Engineer: What surface does this minibinder cover on its target, an acyl-CoA dehydrogenase family protein from Paraburkholderia?

The target sequence is: MTHEVDRMLDEIRKLAPSIRTRAAEIEAARRMPSDLVETLKAIGIYRMFVPRSHGGMELDLPKGLRVIVELAKIDGSLGWTAMIASGSALIASLLNIRTYDQVYEGGPDVILAGSS

The starting binder is: MNFSNLDPETKRDLIEQLDNVERLLDEDEAEVEESDESDFAKAVMRQFFRNSRREARSMKRQLQ

Co-folded model of the target and the binder:
Amino acid sequence: MTHEVDRMLDEIRKLAPSIRTRAAEIEAARRMPSDLVETLKAIGIYRMFVPRSHGGMELDLPKGLRVIVELAKIDGSLGWTAMIASGSALIASLLNIRTYDQVYEGGPDVILAGSS
Amino acid sequence: MNFSNLDPETKRDLIEQLDNVERLLDEDEAEVEESDESDFAKAVMRQFFRNSRREARSMKRQLQ
């Protein structure tokens, strides 16, 4: 879905000044602030590879990776965090439907990073 | 992920599906390497594939 990618890239670029201003806060906390996580959820970062049947965008992998690249250009830690979360979501989306339903009972924005 | 609630048949099926996931990741990475993406983009995308393969393997270990 090319226009979904263009929309997300535009929203991410609008966030870039805010993320740069908060770089010290993010580094000191050693984790993403919860309000930034909620903003990224609203943009759709955590549901890029989730199937449409479960409320996701079901993006082609190369298209979703362009979004992760843009995040990495803005802030390496942001890119890495999004990479881990979306990779987990991709793997979950490729499992059979029975296991998938167990993982995503809470909705398409389930963040799987840190499960182990 | 917490695998403790999965029955043994589901665990076995998951291992096979994770093998398929690794094969898909290898195919997609080859496509990225052949693309006209910038060197920076390819480096980020390679890291994604490495991390995703590592996660799939970790999940297989937890299932065994």

Analyst: It covers a mostly helical, largely hydrophobic patch. The binder's second helix lies across target Leu61 to Lys73 and Met83 to Ile91, while its first reaches target Leu61, Leu94 and Leu95. All structures and effects here are computed predictions, not measurements.

Engineer: The first round edits the binder with S52T and Q62H. What happens?

Analyst: The modelled interaction gets stronger, and this becomes the template, the design that further edits build on. In the second helix, Ser52 only grazes target Gly87 and Ile91, whereas threonine rests against both. Its extra methyl plausibly fills space beside the glycine. Binder position 62 makes no lasting contact either way, though its contribution cannot be separated.

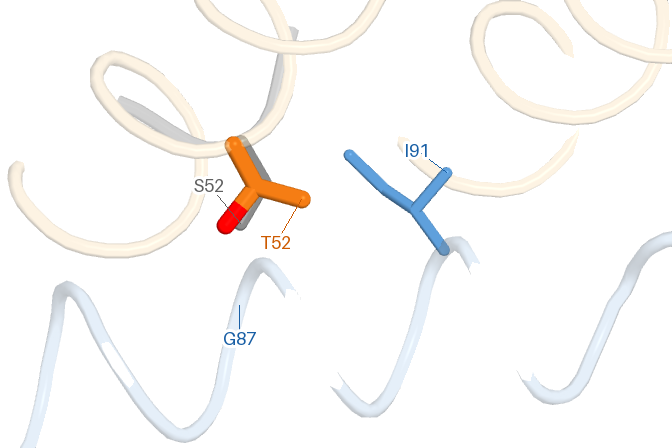
S52T beside target Gly87 and Ile91, with the old side chain gray, the new one orange and target residues blue. Dashes in these pictures mark polar contacts in a single prediction; the text counts only contacts that most of the models share.

Engineer: What about F49W with E55N?

Analyst: The pair is expected to hurt. Binder Phe49 sits against target Leu61 and Leu65, but the bulkier tryptophan only brushes Leu65. Asn55, shorter than glutamate, loses the hydrogen bond to target Ser88 and hardly reaches Ile91.

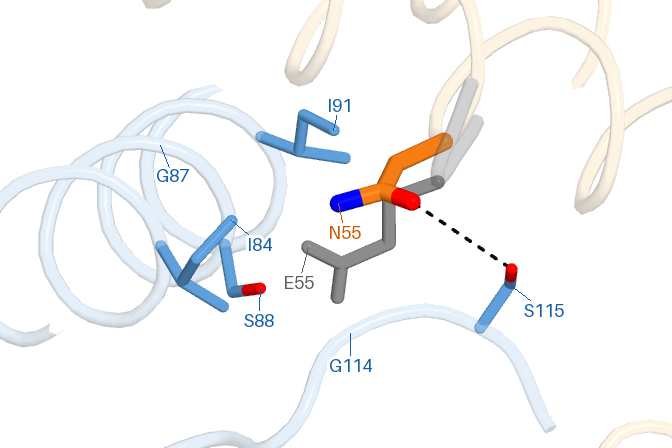
E55N near target Ser88 and Ile91.

Engineer: And L18I, F49L and E55L?

Analyst: The modelled interaction weakens. In the first helix, Ile18 gives up leucine's contact with target Leu95. Leu49 keeps only target Leu65, and Leu55 touches target Ser88 but cannot hydrogen-bond to it.

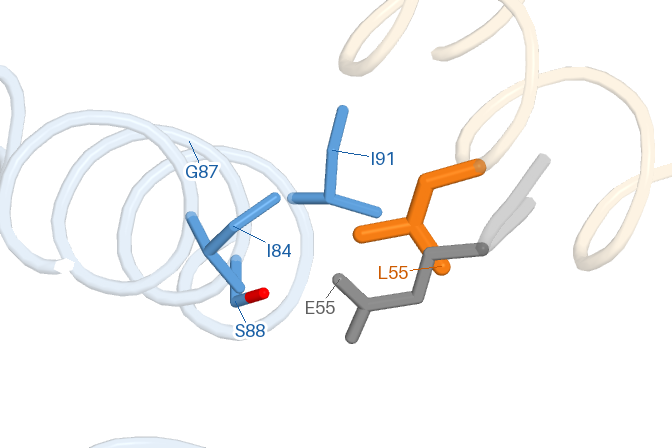
E55L near target Ser88 and Ile91.

Engineer: How do Q17R, F48Q and E55F fare?

Analyst: They are expected to hurt badly, and no reliable binding pose emerges. The template's Phe48 nestles among target Leu61, Leu65, Ile68, Met83, Gly87 and Leu90, an oily pocket that probably suits glutamine poorly. The edits also replace hydrogen-bonding residues at binder positions 17 and 55, so the blame is uncertain.

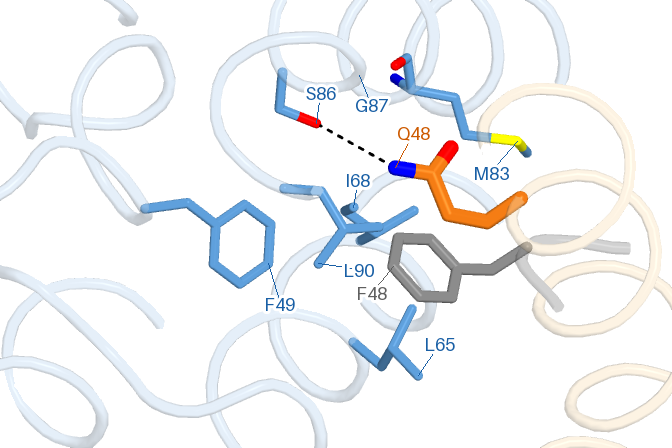
F48Q with target Leu65, Ile68, Met83 and Leu90.

Engineer: Next come M1Y and T52V.

Analyst: These give a weaker modelled interaction. The binder's terminal Met1 skims target Thr99 and Val103, while tyrosine finds no stable partner. Val52 keeps threonine's contacts with target Gly87 and Ile91. The lost hydroxyl might matter, but the contacts offer no clear explanation.

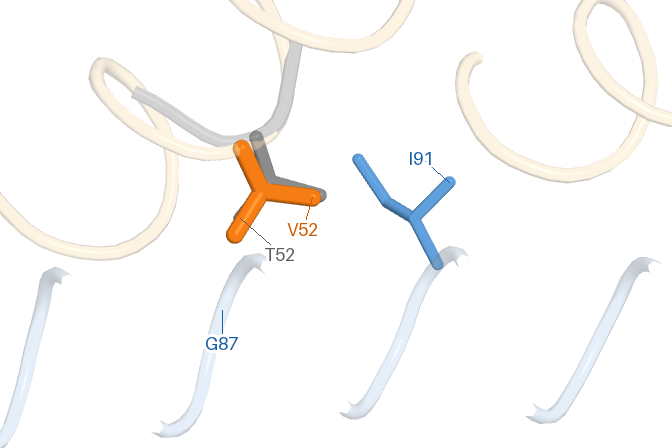
T52V beside target Gly87 and Ile91.

Engineer: What do Q17D, Q47R and F49V do?

Analyst: The modelled interaction gets much weaker. Binder Gln17 touches target Leu95 and hydrogen-bonds to the backbone of Asn96; aspartate merely grazes Thr99. Arg47 stays against target Trp80 and Met83, but little Val49 loses target Leu61 and Leu65. Shortening side chains on both helices may loosen the fit.

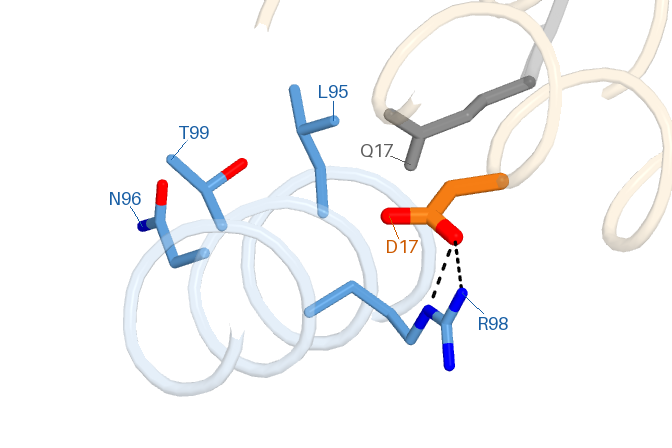
Q17D near target Leu95, Asn96 and Thr99.

Engineer: And L18K with M59V?

Analyst: They are expected to hurt. Charged Lys18 leaves target Leu95, and Val59 scarcely reaches target Ile91, which the longer methionine covers. Binder Gln17 also loses its backbone hydrogen bond.

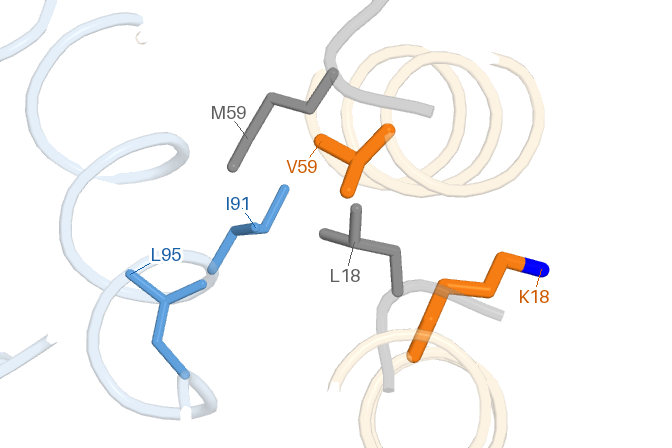
M59V and L18K with target Ile91 and Leu95.

Engineer: What follows from F40H, Q47E and F48N?

Analyst: A far weaker modelled interaction, with no dependable pose. In the template, Phe40 covers target Val69, Ala72 and Lys73, and Gln47 meets target Trp80 and Met83. Making both more polar while putting a small amide in place of Phe48 likely removes too much hydrophobic packing.

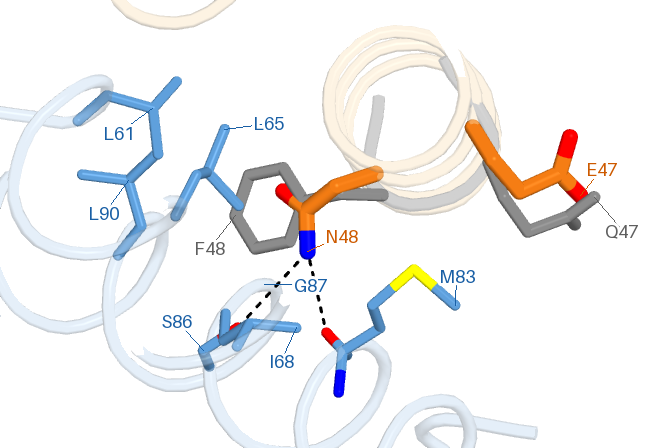
F48N and Q47E with target Leu65, Ile68 and Met83.

Engineer: How about A41W, N51I and E55Q?

Analyst: This round is expected to hurt. Trp41 extends alanine's contact with target Val69 to Leu65 and Arg66, and Ile51 adds target Met83 to Trp80 and Ile84. Gln55 hydrogen-bonds to the target backbone at Ile84 and Ser88 but leaves Ile91. Meanwhile binder Phe40 loses target Ala72 and Lys73, so the added bulk may displace existing packing.

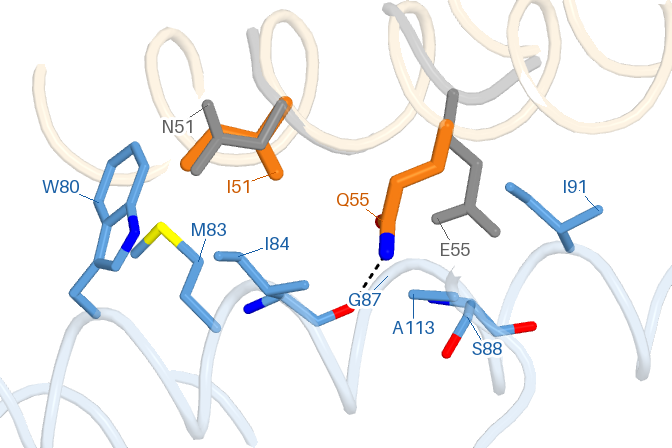
E55Q and N51I with target Trp80, Met83, Ile84 and Ser88.

Engineer: And V44L with F48G?

Analyst: The modelled interaction weakens sharply. Leu44 retains target Val69 but loses Ala72. Gly48, lacking a side chain, only skims target Leu65 and Met83. The vacated pocket is the likely main cost, and glycine can also destabilize a helix.

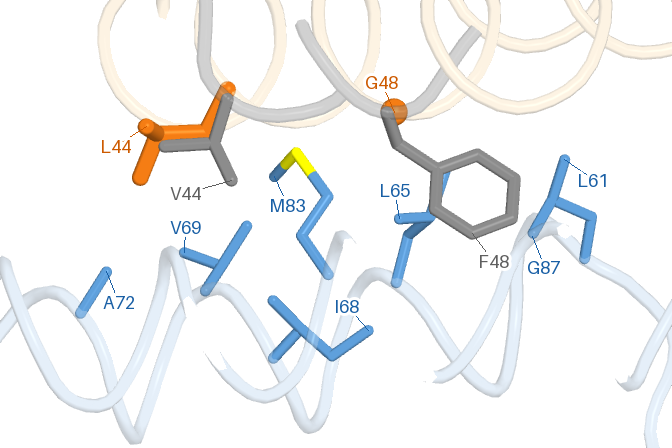
F48G and V44L with target Leu65, Val69, Ala72 and Met83.

Engineer: What about E37D and F48S?

Analyst: They are expected to hurt greatly, leaving no trustworthy pose. Glu37, in the binder's loop, only brushes target Arg66, and aspartate keeps its charge. That points toward serine being too small and polar to replace Phe48.

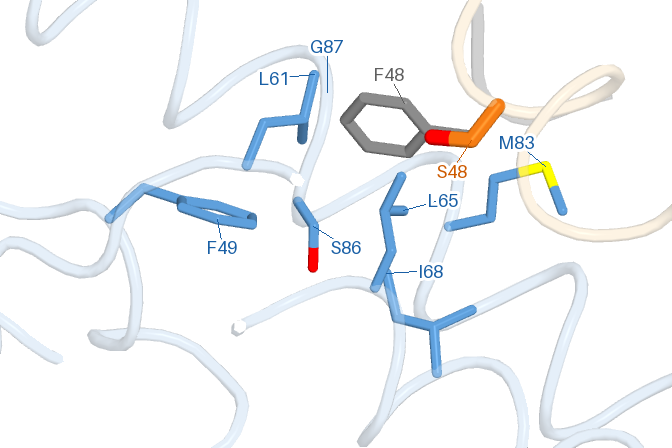
F48S with target Leu61, Leu65, Ile68 and Met83.

Engineer: Now Q17E, V21I and F40Y?

Analyst: The modelled interaction gets stronger, and this is the new template. Ile21 keeps valine's contact with target Leu94 and adds Ile91, plausibly through its extra carbon. Tyr40 holds target Val69 and Lys73 but not Ala72, and Glu17 gives up the backbone hydrogen bond to target Asn96. Binder Glu31 now meets target Pro62. No single edit can be given the credit.

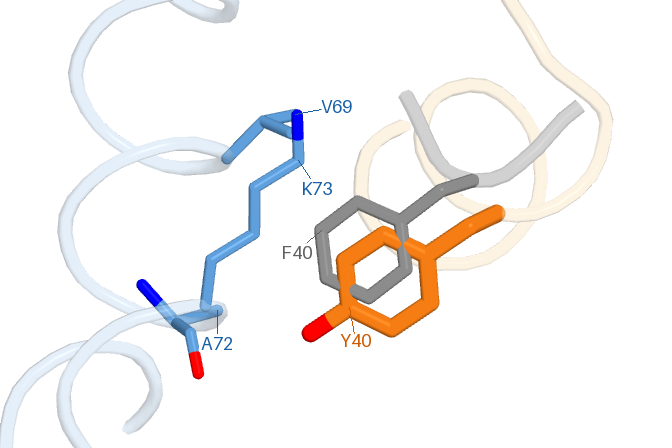
F40Y beside target Val69, Ala72 and Lys73.

Engineer: What comes of M45E and N51L?

Analyst: The pair is expected to hurt. Binder Met45 lies on target Leu65, Arg66 and Val69; glutamate loses Arg66 despite their opposite charges. Leu51 trades target Ile84 for Met83. Binder Asp28, Glu31 and Val32 all part from target Pro62.

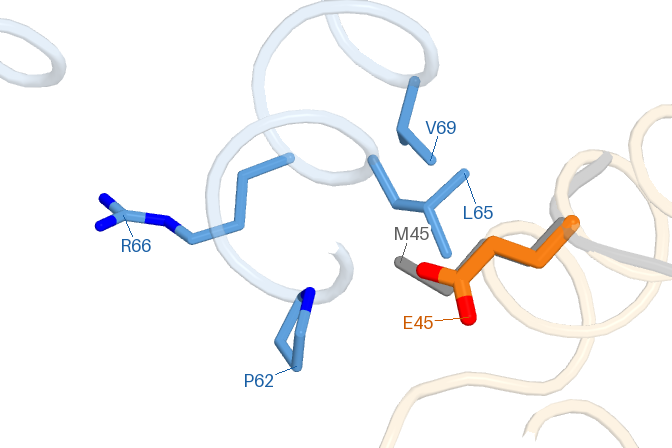
M45E with target Pro62, Leu65, Arg66 and Val69.

Engineer: And V32I with H62K?

Analyst: The modelled interaction gets weaker. Ile32 still touches target Pro62, but binder Asp28 and Glu31 no longer do, perhaps because the larger side chain nudges the first helix away. Binder Lys62, like histidine, has no regular target partner.

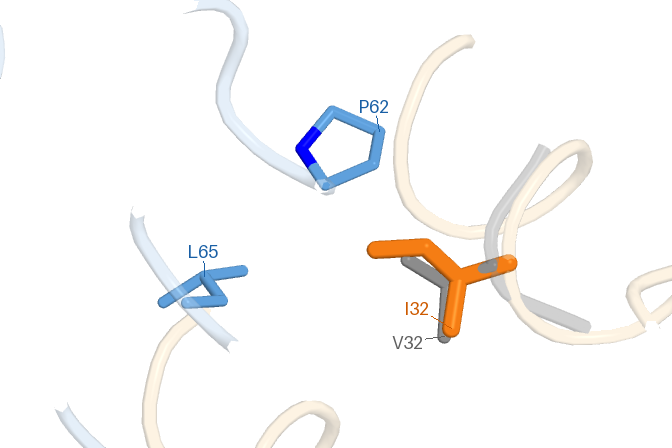
V32I near target Pro62 and Leu65.

Engineer: What about E17Q, L24F and M45E?

Analyst: Together they are expected to hurt. Gln17 recovers its hydrogen bond to the target's Asn96 backbone, and Phe24 adds target Leu94 to Leu61. Yet Glu45 again loses target Arg66, and the first helix lets go of target Pro62.

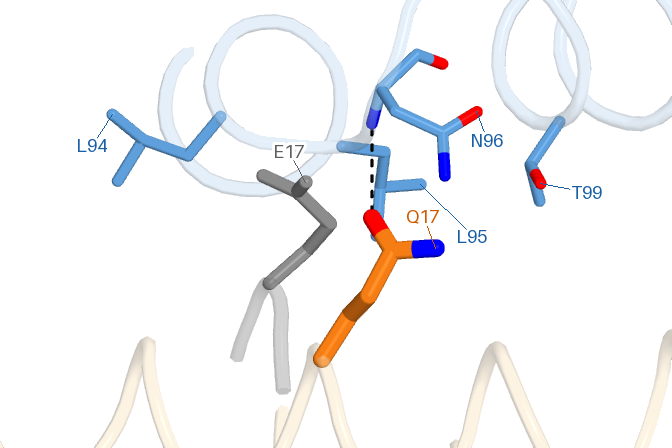
E17Q near target Leu94, Leu95 and Asn96.

Engineer: And L24F, Y40F and M45E?

Analyst: A weaker modelled interaction results. Phe24 reaches target Leu94 and Phe40 regains target Ala72, but Glu45 misses target Arg66 and the contacts with target Pro62 disappear.

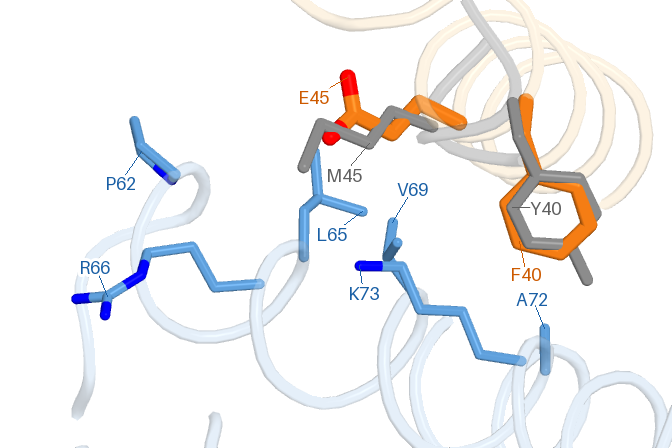
Y40F and M45E with target Pro62, Arg66, Val69 and Ala72.

Engineer: How do E17Q, M45E and R54A turn out?

Analyst: They are expected to hurt. Gln17 restores its hydrogen bond, and binder position 54 stays out of steady contact. The losses at target Arg66 and Pro62 recur. M45E is never tested alone, but this pattern follows it everywhere, suggesting that a charge on this oily surface shifts the binder.

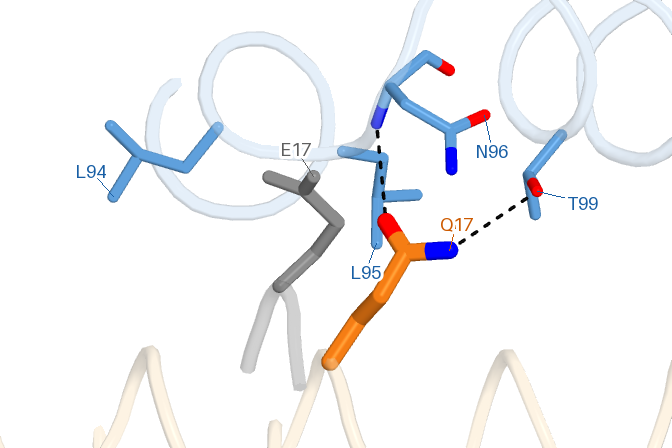
E17Q with target Leu95, Asn96 and Thr99.

Engineer: Which design is best overall?

Analyst: The template carrying Q17E, V21I, F40Y, S52T and Q62H. Its modelled interaction is much stronger than the starting design's, and its interface is predicted with confidence.

Its sequence is: MNFSNLDPETKRDLIEELDNIERLLDEDEAEVEESDESDYAKAVMRQFFRNTRREARSMKRHLQ

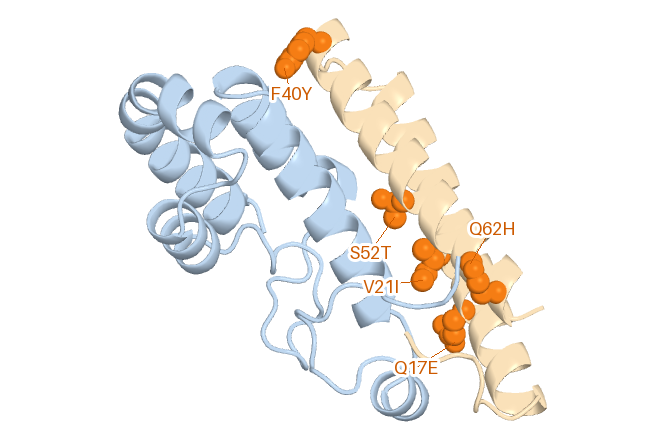
The final complex, with the target pale blue, the binder pale orange and side chains that differ from the start as orange spheres.

Engineer: So what does this target want from a binder?

Analyst: The predictions favor a hydrophobic second helix centered on Phe48, whose ring sits among target Leu61, Leu65, Met83 and Gly87. Around it they favor Met45 and Phe49 over target Leu65, an aromatic at position 40 by target Val69 and Lys73, compact Thr52 by target Gly87, and long Met59 on target Ile91. Glu55 supplies the reach and polarity to hydrogen-bond with target Ser88. On the first helix, they favor Ile21 against target Ile91 and Leu94, with Asp28, Glu31 and Val32 around target Pro62.

Since the edits come in groups, each preference is an inference. The predictions argue most against small or polar residues at binder position 48, and also against glutamate at 45, replacing Leu18, Phe49 or Glu55, and bulk that gains contacts in one place while losing them in another.